How does a small protein hold on to a surface where long, positively charged side chains mingle with aromatic rings, many of them on loops? That is the problem posed by this site on an RNase H type-1 domain-containing protein from Lachnospiraceae.

The target sequence: MRAVSIYTVTSIKGRWERDGYVGYCLEYYPPGKSLPEIRKHIEPVKSMNANRAEMEALIRAFTRMREKCELSIYTDSEYLYNGFAGREDVTRWIKSGWITTRGQPVKNKDKWLELIKGKQGHLCSFYLKQPNAYTKELIEEMERREK

The starting minibinder, 71 residues long: MSRKELLKKLLREIRDYMYENPDATEEEVLRFIRKLAEENGIDPKELAKIFDDYFSQFDFDDDDDLDRFFQ

A model of the two together, with the target as the first chain:
Amino acid sequence: MRAVSIYTVTSIKGRWERDGYVGYCLEYYPPGKSLPEIRKHIEPVKSMNANRAEMEALIRAFTRMREKCELSIYTDSEYLYNGFAGREDVTRWIKSGWITTRGQPVKNKDKWLELIKGKQGHLCSFYLKQPNAYTKELIEEMERREK
Amino acid sequence: MSRKELLKKLLREIRDYMYENPDATEEEVLRFIRKLAEENGIDPKELAKIFDDYFSQFDFDDDDDLDRFFQ
């Protein structure tokens, strides 16, 4: 199975919906090569808060995969990370039928379902808040575009 | 009451305000946070930051989220 690293980022901060950008970087070392192949994407989004935008960045990154891979997924979003790793909230929500302990529908169920679909068949590992040059470069470009 | 328990109580009040006022604007919620902070002797900027930090990890989905945030 091919090993690919995915780095996701957004220019959108906070709880309030706003327009902004999502970005992702795909990094792959082809067999027999010392240099990686790198694909960077920055795409506009509308009316999203930070949590939804972080999820959207990964949803879009999954659409670039043409085969099932071993994915190393780097996010700065504790919300996204704890969905599939850490707390594993998605496992709990699937068992509850997407109802919170307060009896309310789980927020962002639409995005969580898209993520589950995109993740299907891959071997995924999640990494939280690991410094890297890709997200820094993507953020700087997003900030230039928003001016 | 400890500072941790106070902050947990205030985050619950913000959550409840937002549930009861689903159409509240950002300005209205920030005004509520400011008033709440002032009433409780908390720096309004600090409470707003703590609220943003909480949202970056949770979205008020479960009752246990506040305990997890302050553990």
């Amino acid at each position: 199975m091919r090993a690919v690293s995915i780095y996701t980022v957004t220019s959108i901060k906070g709880r309030w919906e706003r327009d902004g950008y999502v970005g992702y970087c795909l990094e792959y070392y082809p067999p027999g090569k010392s240099l990686p192949e790198i694909r960077k994407h920055i795409e506009p989004v509308k009316s999203m808060n930070a949590n939804r935008a972080e999820m959207e960045a990964l949803i879009r990154a999954f659409t670039r995969m043409r085969e099932k891979c071993e994915l190393s997924i780097y996010t700065d979003s504790e919300y996204l990370y704890n969905g599939f790793a850490g707390r594993e909230d998605v496992t709990r929500w699937i068992k509850s039928g997407w109802i919170t302990t307060r009896g309310q529908p789980v927020k962002n169920k639409d995005k969580w379902l898209e993520l589950i679909k995109g993740k299907q068949g891959h071997l995924c590992s999640f990494y939280l808040k690991q410094p890297n040059a890709y997200t820094k470069e993507l953020i700087e470009e997003m900030e230039r575009r928003e001016k | 009451m400890s500072r941790k328990e106070l902050l947990k109580k205030l985050l619950r009040e913000i959550r409840d305000y937002m549930y009861e006022n689903p159409d509240a604007t950002e300005e209205e919620v920030l005004r509520f946070i400011r008033k709440l902070a002032e009433e409780n002797g908390i720096d309004p900027k600090e409470l707003a930051k703590i609220f943003d930090d909480y949202f970056s990890q949770f979205d008020f989905d479960d009752d246990d989220d506040l305990d997890r945030f302050f553990q």

All structures and binding outcomes here are computed predictions, not measurements. Each design makes one edit to the incumbent, the best binder so far, and is judged against it.

What does D59G do in the binder's loop between helices 3 and 4?

Result: It is predicted to diminish binding. Asp59 rests against the target's Tyr79, forms a salt bridge with its Lys107 and hydrogen-bonds to its Asn108. Glycine has no side chain to do this work and only grazes the surface.

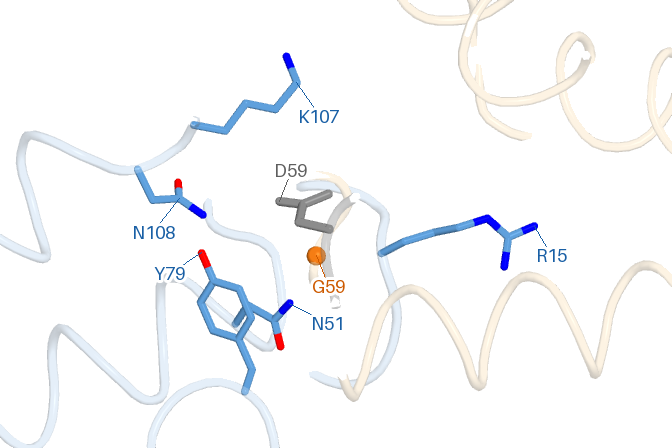
D59G beside target Tyr79, Lys107 and Asn108, with the old side chain gray, the new one orange and target residues blue. Each close-up shows one of several predicted models, with close polar atoms joined by dashes; some don't hold up in repeat predictions, and the text doesn't count them.

How does F55L fare in helix 3?

Result: Predicted binding stays about level. Phe55 spans the target's Gly14, Arg15, Asn49 and Asn51. Leucine keeps just the Arg15 packing and a backbone hydrogen bond to Asn51, which apparently suffice.

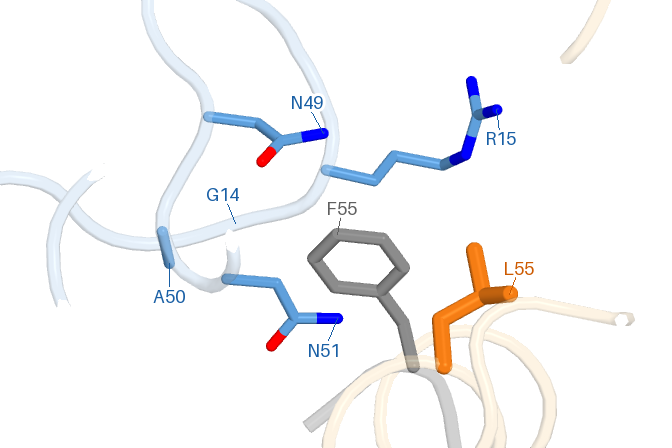
F55L with target Gly14, Arg15, Asn49 and Asn51.

What comes of D63E, a longer acid in helix 4?

Result: Little change in binding is expected. Asp63 makes a salt bridge to target Arg102 and a backbone hydrogen bond to Thr101. Glutamate only brushes both, though it preserves the negative charge.

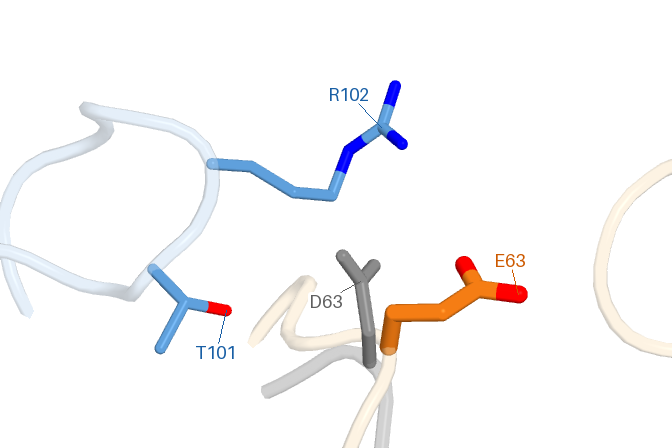
D63E with target Thr101 and Arg102.

What if D59Q puts an amide in the loop?

Result: This is predicted to diminish binding sharply. A neutral glutamine cannot replace the salt bridge to target Lys107. That is a plausible cause, but the variant has no reliable placement to inspect.

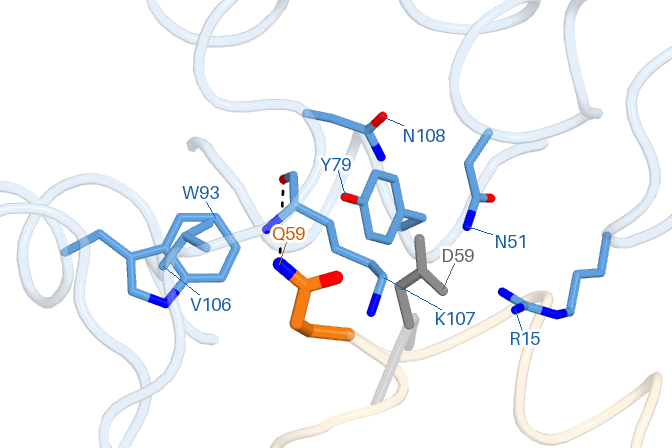
D59Q with target Tyr79, Lys107 and Asn108.

How does a different ring, F55H, suit helix 3?

Result: Modelled binding diminishes. Histidine keeps the same contacts with target Arg15 and Asn51 that leucine does, so these alone do not explain the difference. Its greater polarity may suit the spot less well.

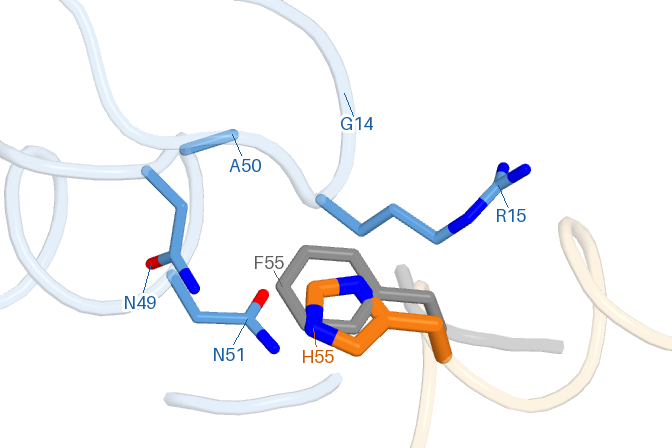
F55H with target Gly14, Arg15, Asn49 and Asn51.

What happens with D61L, further along the loop?

Result: A large drop in binding is predicted, with no dependable bound arrangement. Asp61 lies against target Trp93 and hydrogen-bonds to the backbone of Lys107. Leucine is similarly branched, but its side chain cannot accept that bond.

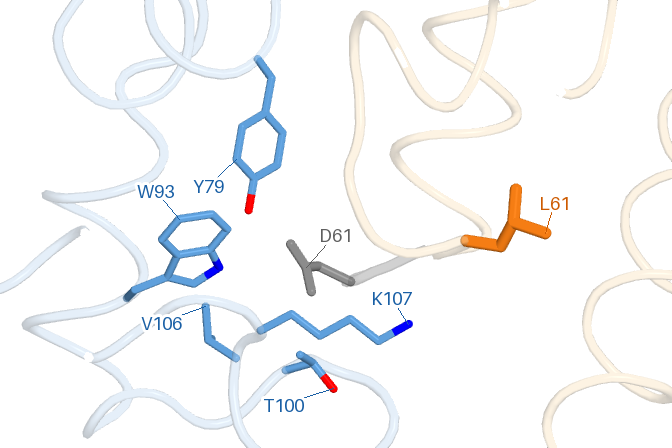
D61L laid onto the incumbent's pose, with target Trp93 and Lys107.

Does adding a hydroxyl with F58Y matter?

Result: Binding is predicted to hold steady. Either ring at this loop position leans on target Arg87, and the hydroxyl finds no new partner.

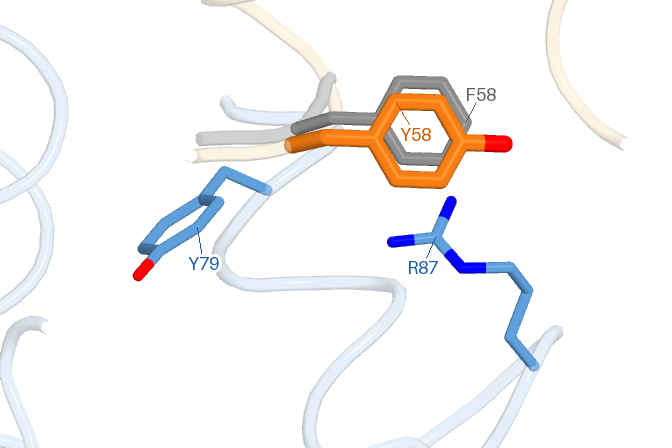
F58Y with target Tyr79 and Arg87.

Where does D59L take the design?

Result: It is predicted to diminish binding greatly, leaving the binder's position uncertain. Glycine, glutamine and leucine all remove the carboxylate near target Lys107, suggesting that the charge matters. The larger two may also be harder to accommodate.

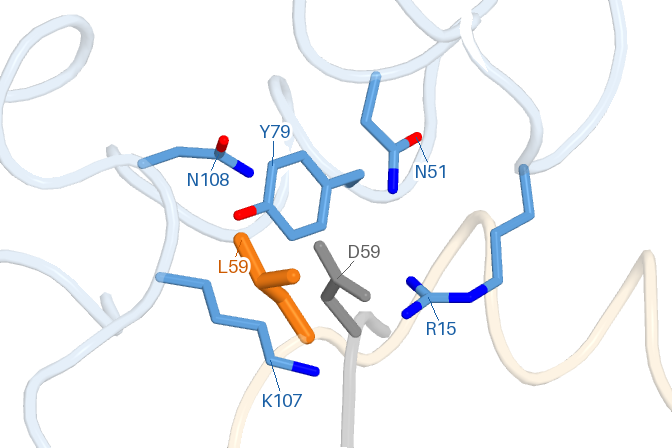
D59L laid onto the incumbent's pose, with target Tyr79, Lys107 and Asn108.

What does extra bulk from V29F do in helix 2?

Result: Computed binding is essentially unchanged. Valine already touches target Trp16, and phenylalanine simply meets the same partner.

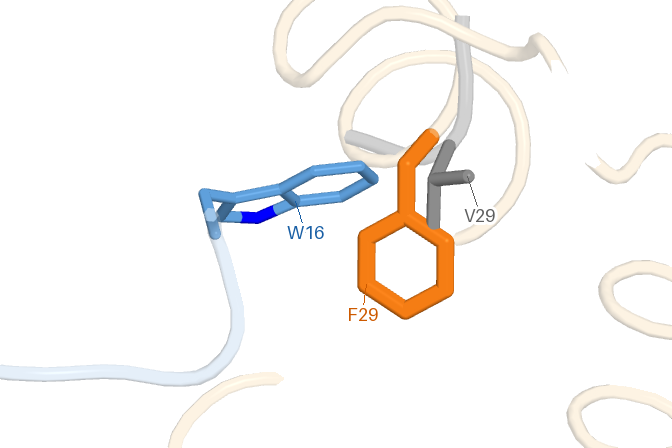
V29F with target Trp16.

How does the loop respond to F58L?

Result: Predicted binding diminishes steeply, and no trustworthy complex emerges. Since phenylalanine and tyrosine both serve here, target Arg87 may need a flat ring beside it, as arginine's planar charged group often favors.

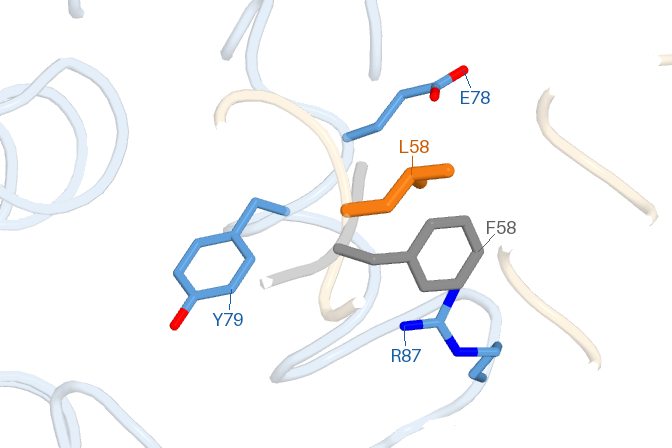
F58L with target Glu78, Tyr79 and Arg87.

What about F51S, a small polar residue in helix 3?

Result: The prediction is for much the same binding. Packing against target Arg15 gives way to a hydrogen bond, and the binder's Asp52 gains a salt bridge to that arginine, perhaps offsetting the lost ring.

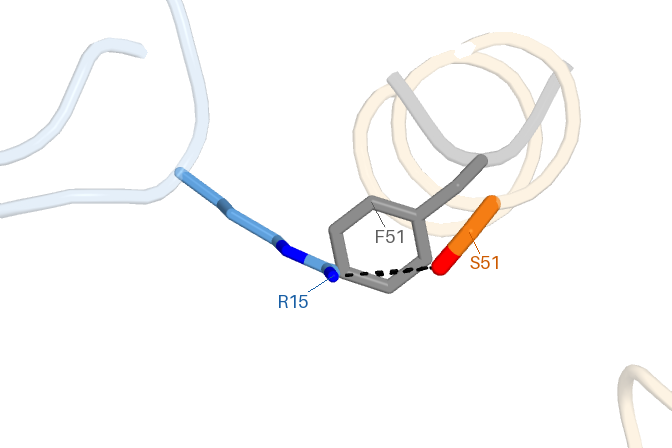
F51S with target Arg15.

What follows from Q57P at the end of helix 3?

Result: Binding is predicted to diminish severely. Gln57 contacts target Glu78 and makes a backbone hydrogen bond to Arg87. Proline may distort this stretch of backbone, although the variant cannot be placed well enough to tell.

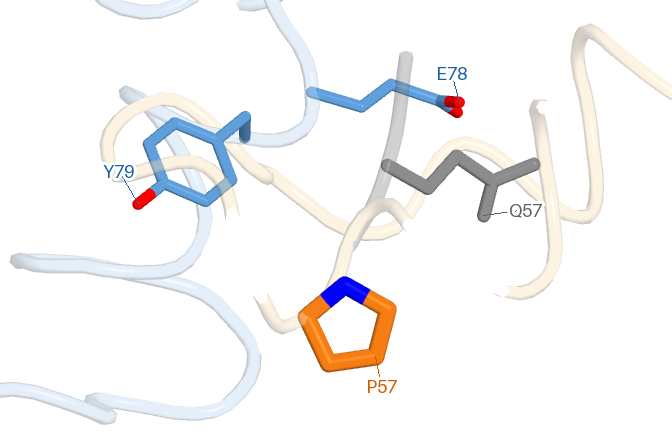
Q57P laid onto the incumbent's pose, with target Glu78 and Tyr79.

How does M18E play out in helix 1?

Result: It is predicted to boost binding, and this design becomes the incumbent. Methionine merely rests against target Arg15, whereas glutamate forms a salt bridge with it. Matching the charge seems to outweigh a lost hydrogen bond between binder Asp62 and the backbone of target Thr101.

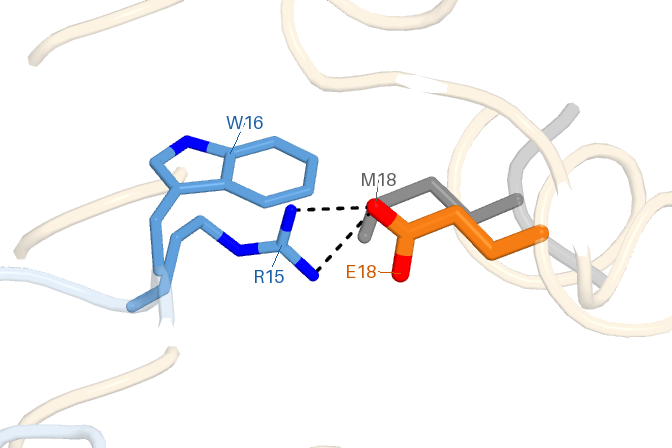
M18E with target Arg15 and Trp16.

With M18E carried forward, what does Q57K do?

Result: Expected binding diminishes. Lysine keeps the packing against target Glu78 and the backbone bond to Arg87, so the contacts offer no explanation. It gains no salt bridge, and added positive charge may be unwelcome among the target's arginines.

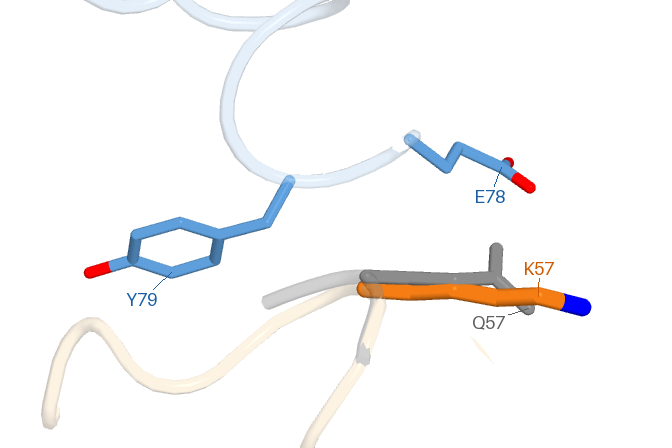
Q57K with target Glu78 and Tyr79.

What is the effect of lengthening a loop acid with D61E?

Result: The edit is predicted to diminish binding. Glutamate retains contacts with target Tyr79 and Trp93 but loses the hydrogen bond to the Lys107 backbone. With charge unchanged, reach is the likely issue.

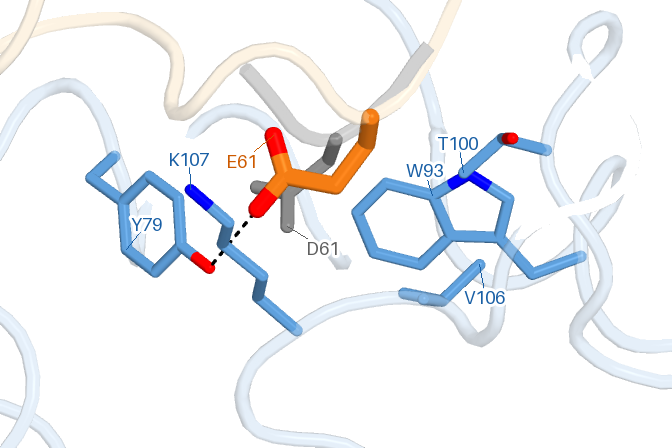
D61E with target Tyr79, Trp93 and Lys107.

How does helix 4 take to D63V?

Result: Binding diminishes in the prediction. Valine gives up the salt bridge to target Arg102 and scarcely reaches Thr101. Glutamate also loses that bridge, without penalty, so the cause may be the missing negative charge or valine's poorer fit in a helix.

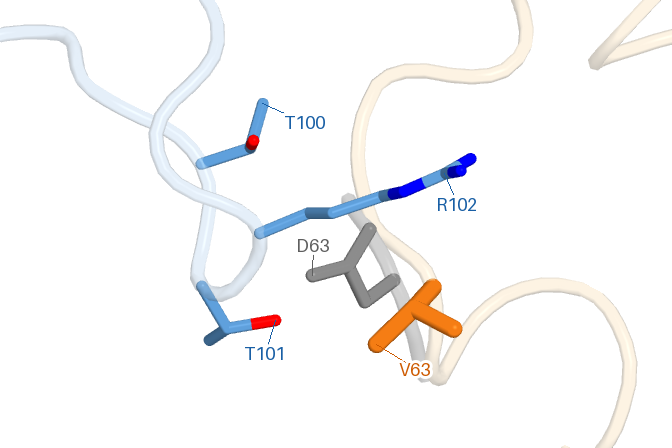
D63V with target Thr100, Thr101 and Arg102.

What does Y19E bring about in helix 1?

Result: It is predicted to boost binding substantially and joins M18E in the incumbent. Tyrosine's contact with target Gln104 is exchanged for a salt bridge to Arg102, which the binder's Asp16 relinquishes. Elsewhere, binder Phe51 reaches target Trp16 and binder Asp59 pairs with target Arg15, so a wider adjustment of the interface may contribute.

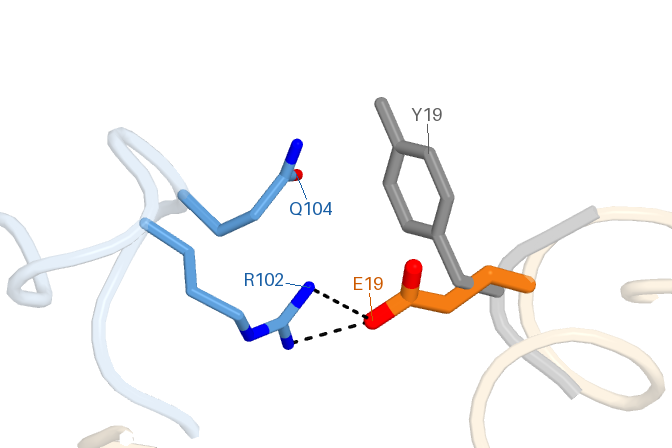
Y19E with target Arg102 and Gln104.

How does D61E behave alongside M18E+Y19E?

Result: Again, predicted binding diminishes. In this incumbent, Asp61 nestles among the target's Trp93, Thr100, Val106 and Lys107. Glutamate touches only the first two and loses the hydrogen bonds to Thr100 and Lys107, strengthening the case for the shorter acid.

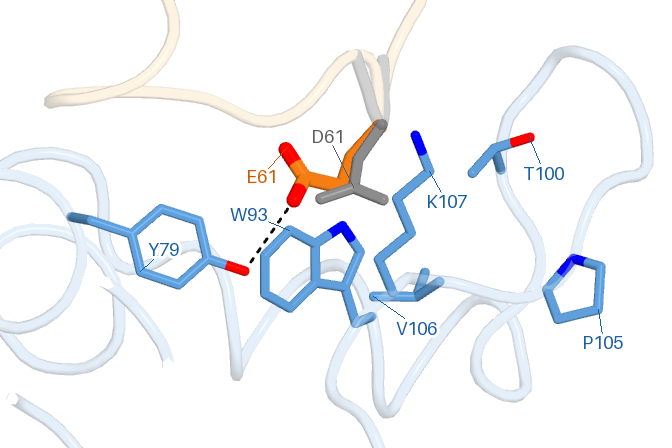
D61E with target Trp93, Thr100, Val106 and Lys107.

What does D59G do on this same background?

Result: It is predicted to diminish binding heavily. Glycine forfeits the salt bridge to target Arg15 and most of the contact with Lys107. The binder's Asp61 also loses its hold on target Thr100, suggesting that Asp59 helps position the surrounding loop.

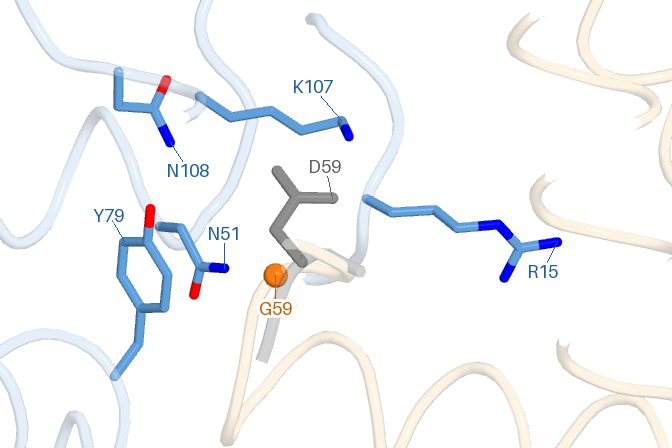
D59G with target Arg15, Tyr79 and Lys107.

The best design overall is M18E+Y19E, with a confidently modelled interface and far better predicted binding than the start.

Its sequence: MSRKELLKKLLREIRDYEEENPDATEEEVLRFIRKLAEENGIDPKELAKIFDDYFSQFDFDDDDDLDRFFQ

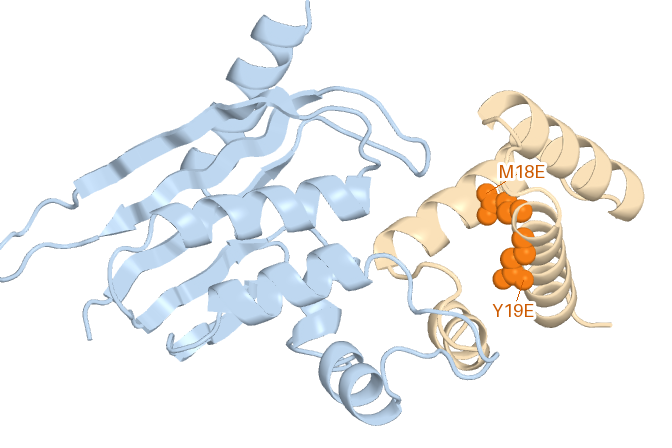
The whole final complex, with the target pale blue, the binder pale orange and the M18E+Y19E side chains as orange spheres.

For this target, the predictions favor well-placed acids facing its basic residues. In helix 1, that means Glu18 opposite target Arg15 and Glu19 opposite target Arg102. The loop after helix 3 appears to carry much of the interface. It prefers an aromatic ring at 58 against target Arg87, aspartate at 59 near target Arg15 and Lys107, and aspartate at 61, where even glutamate misses the target's backbone.

Other binder positions allow more freedom. Position 55 accepts phenylalanine or leucine, 63 accepts either acid, 29 tolerates a larger hydrophobic residue, and 51 can shrink to serine. The predictions argue against removing the charge at 59, 61 or 63, and against leucine at 58, histidine at 55, and proline or lysine at 57.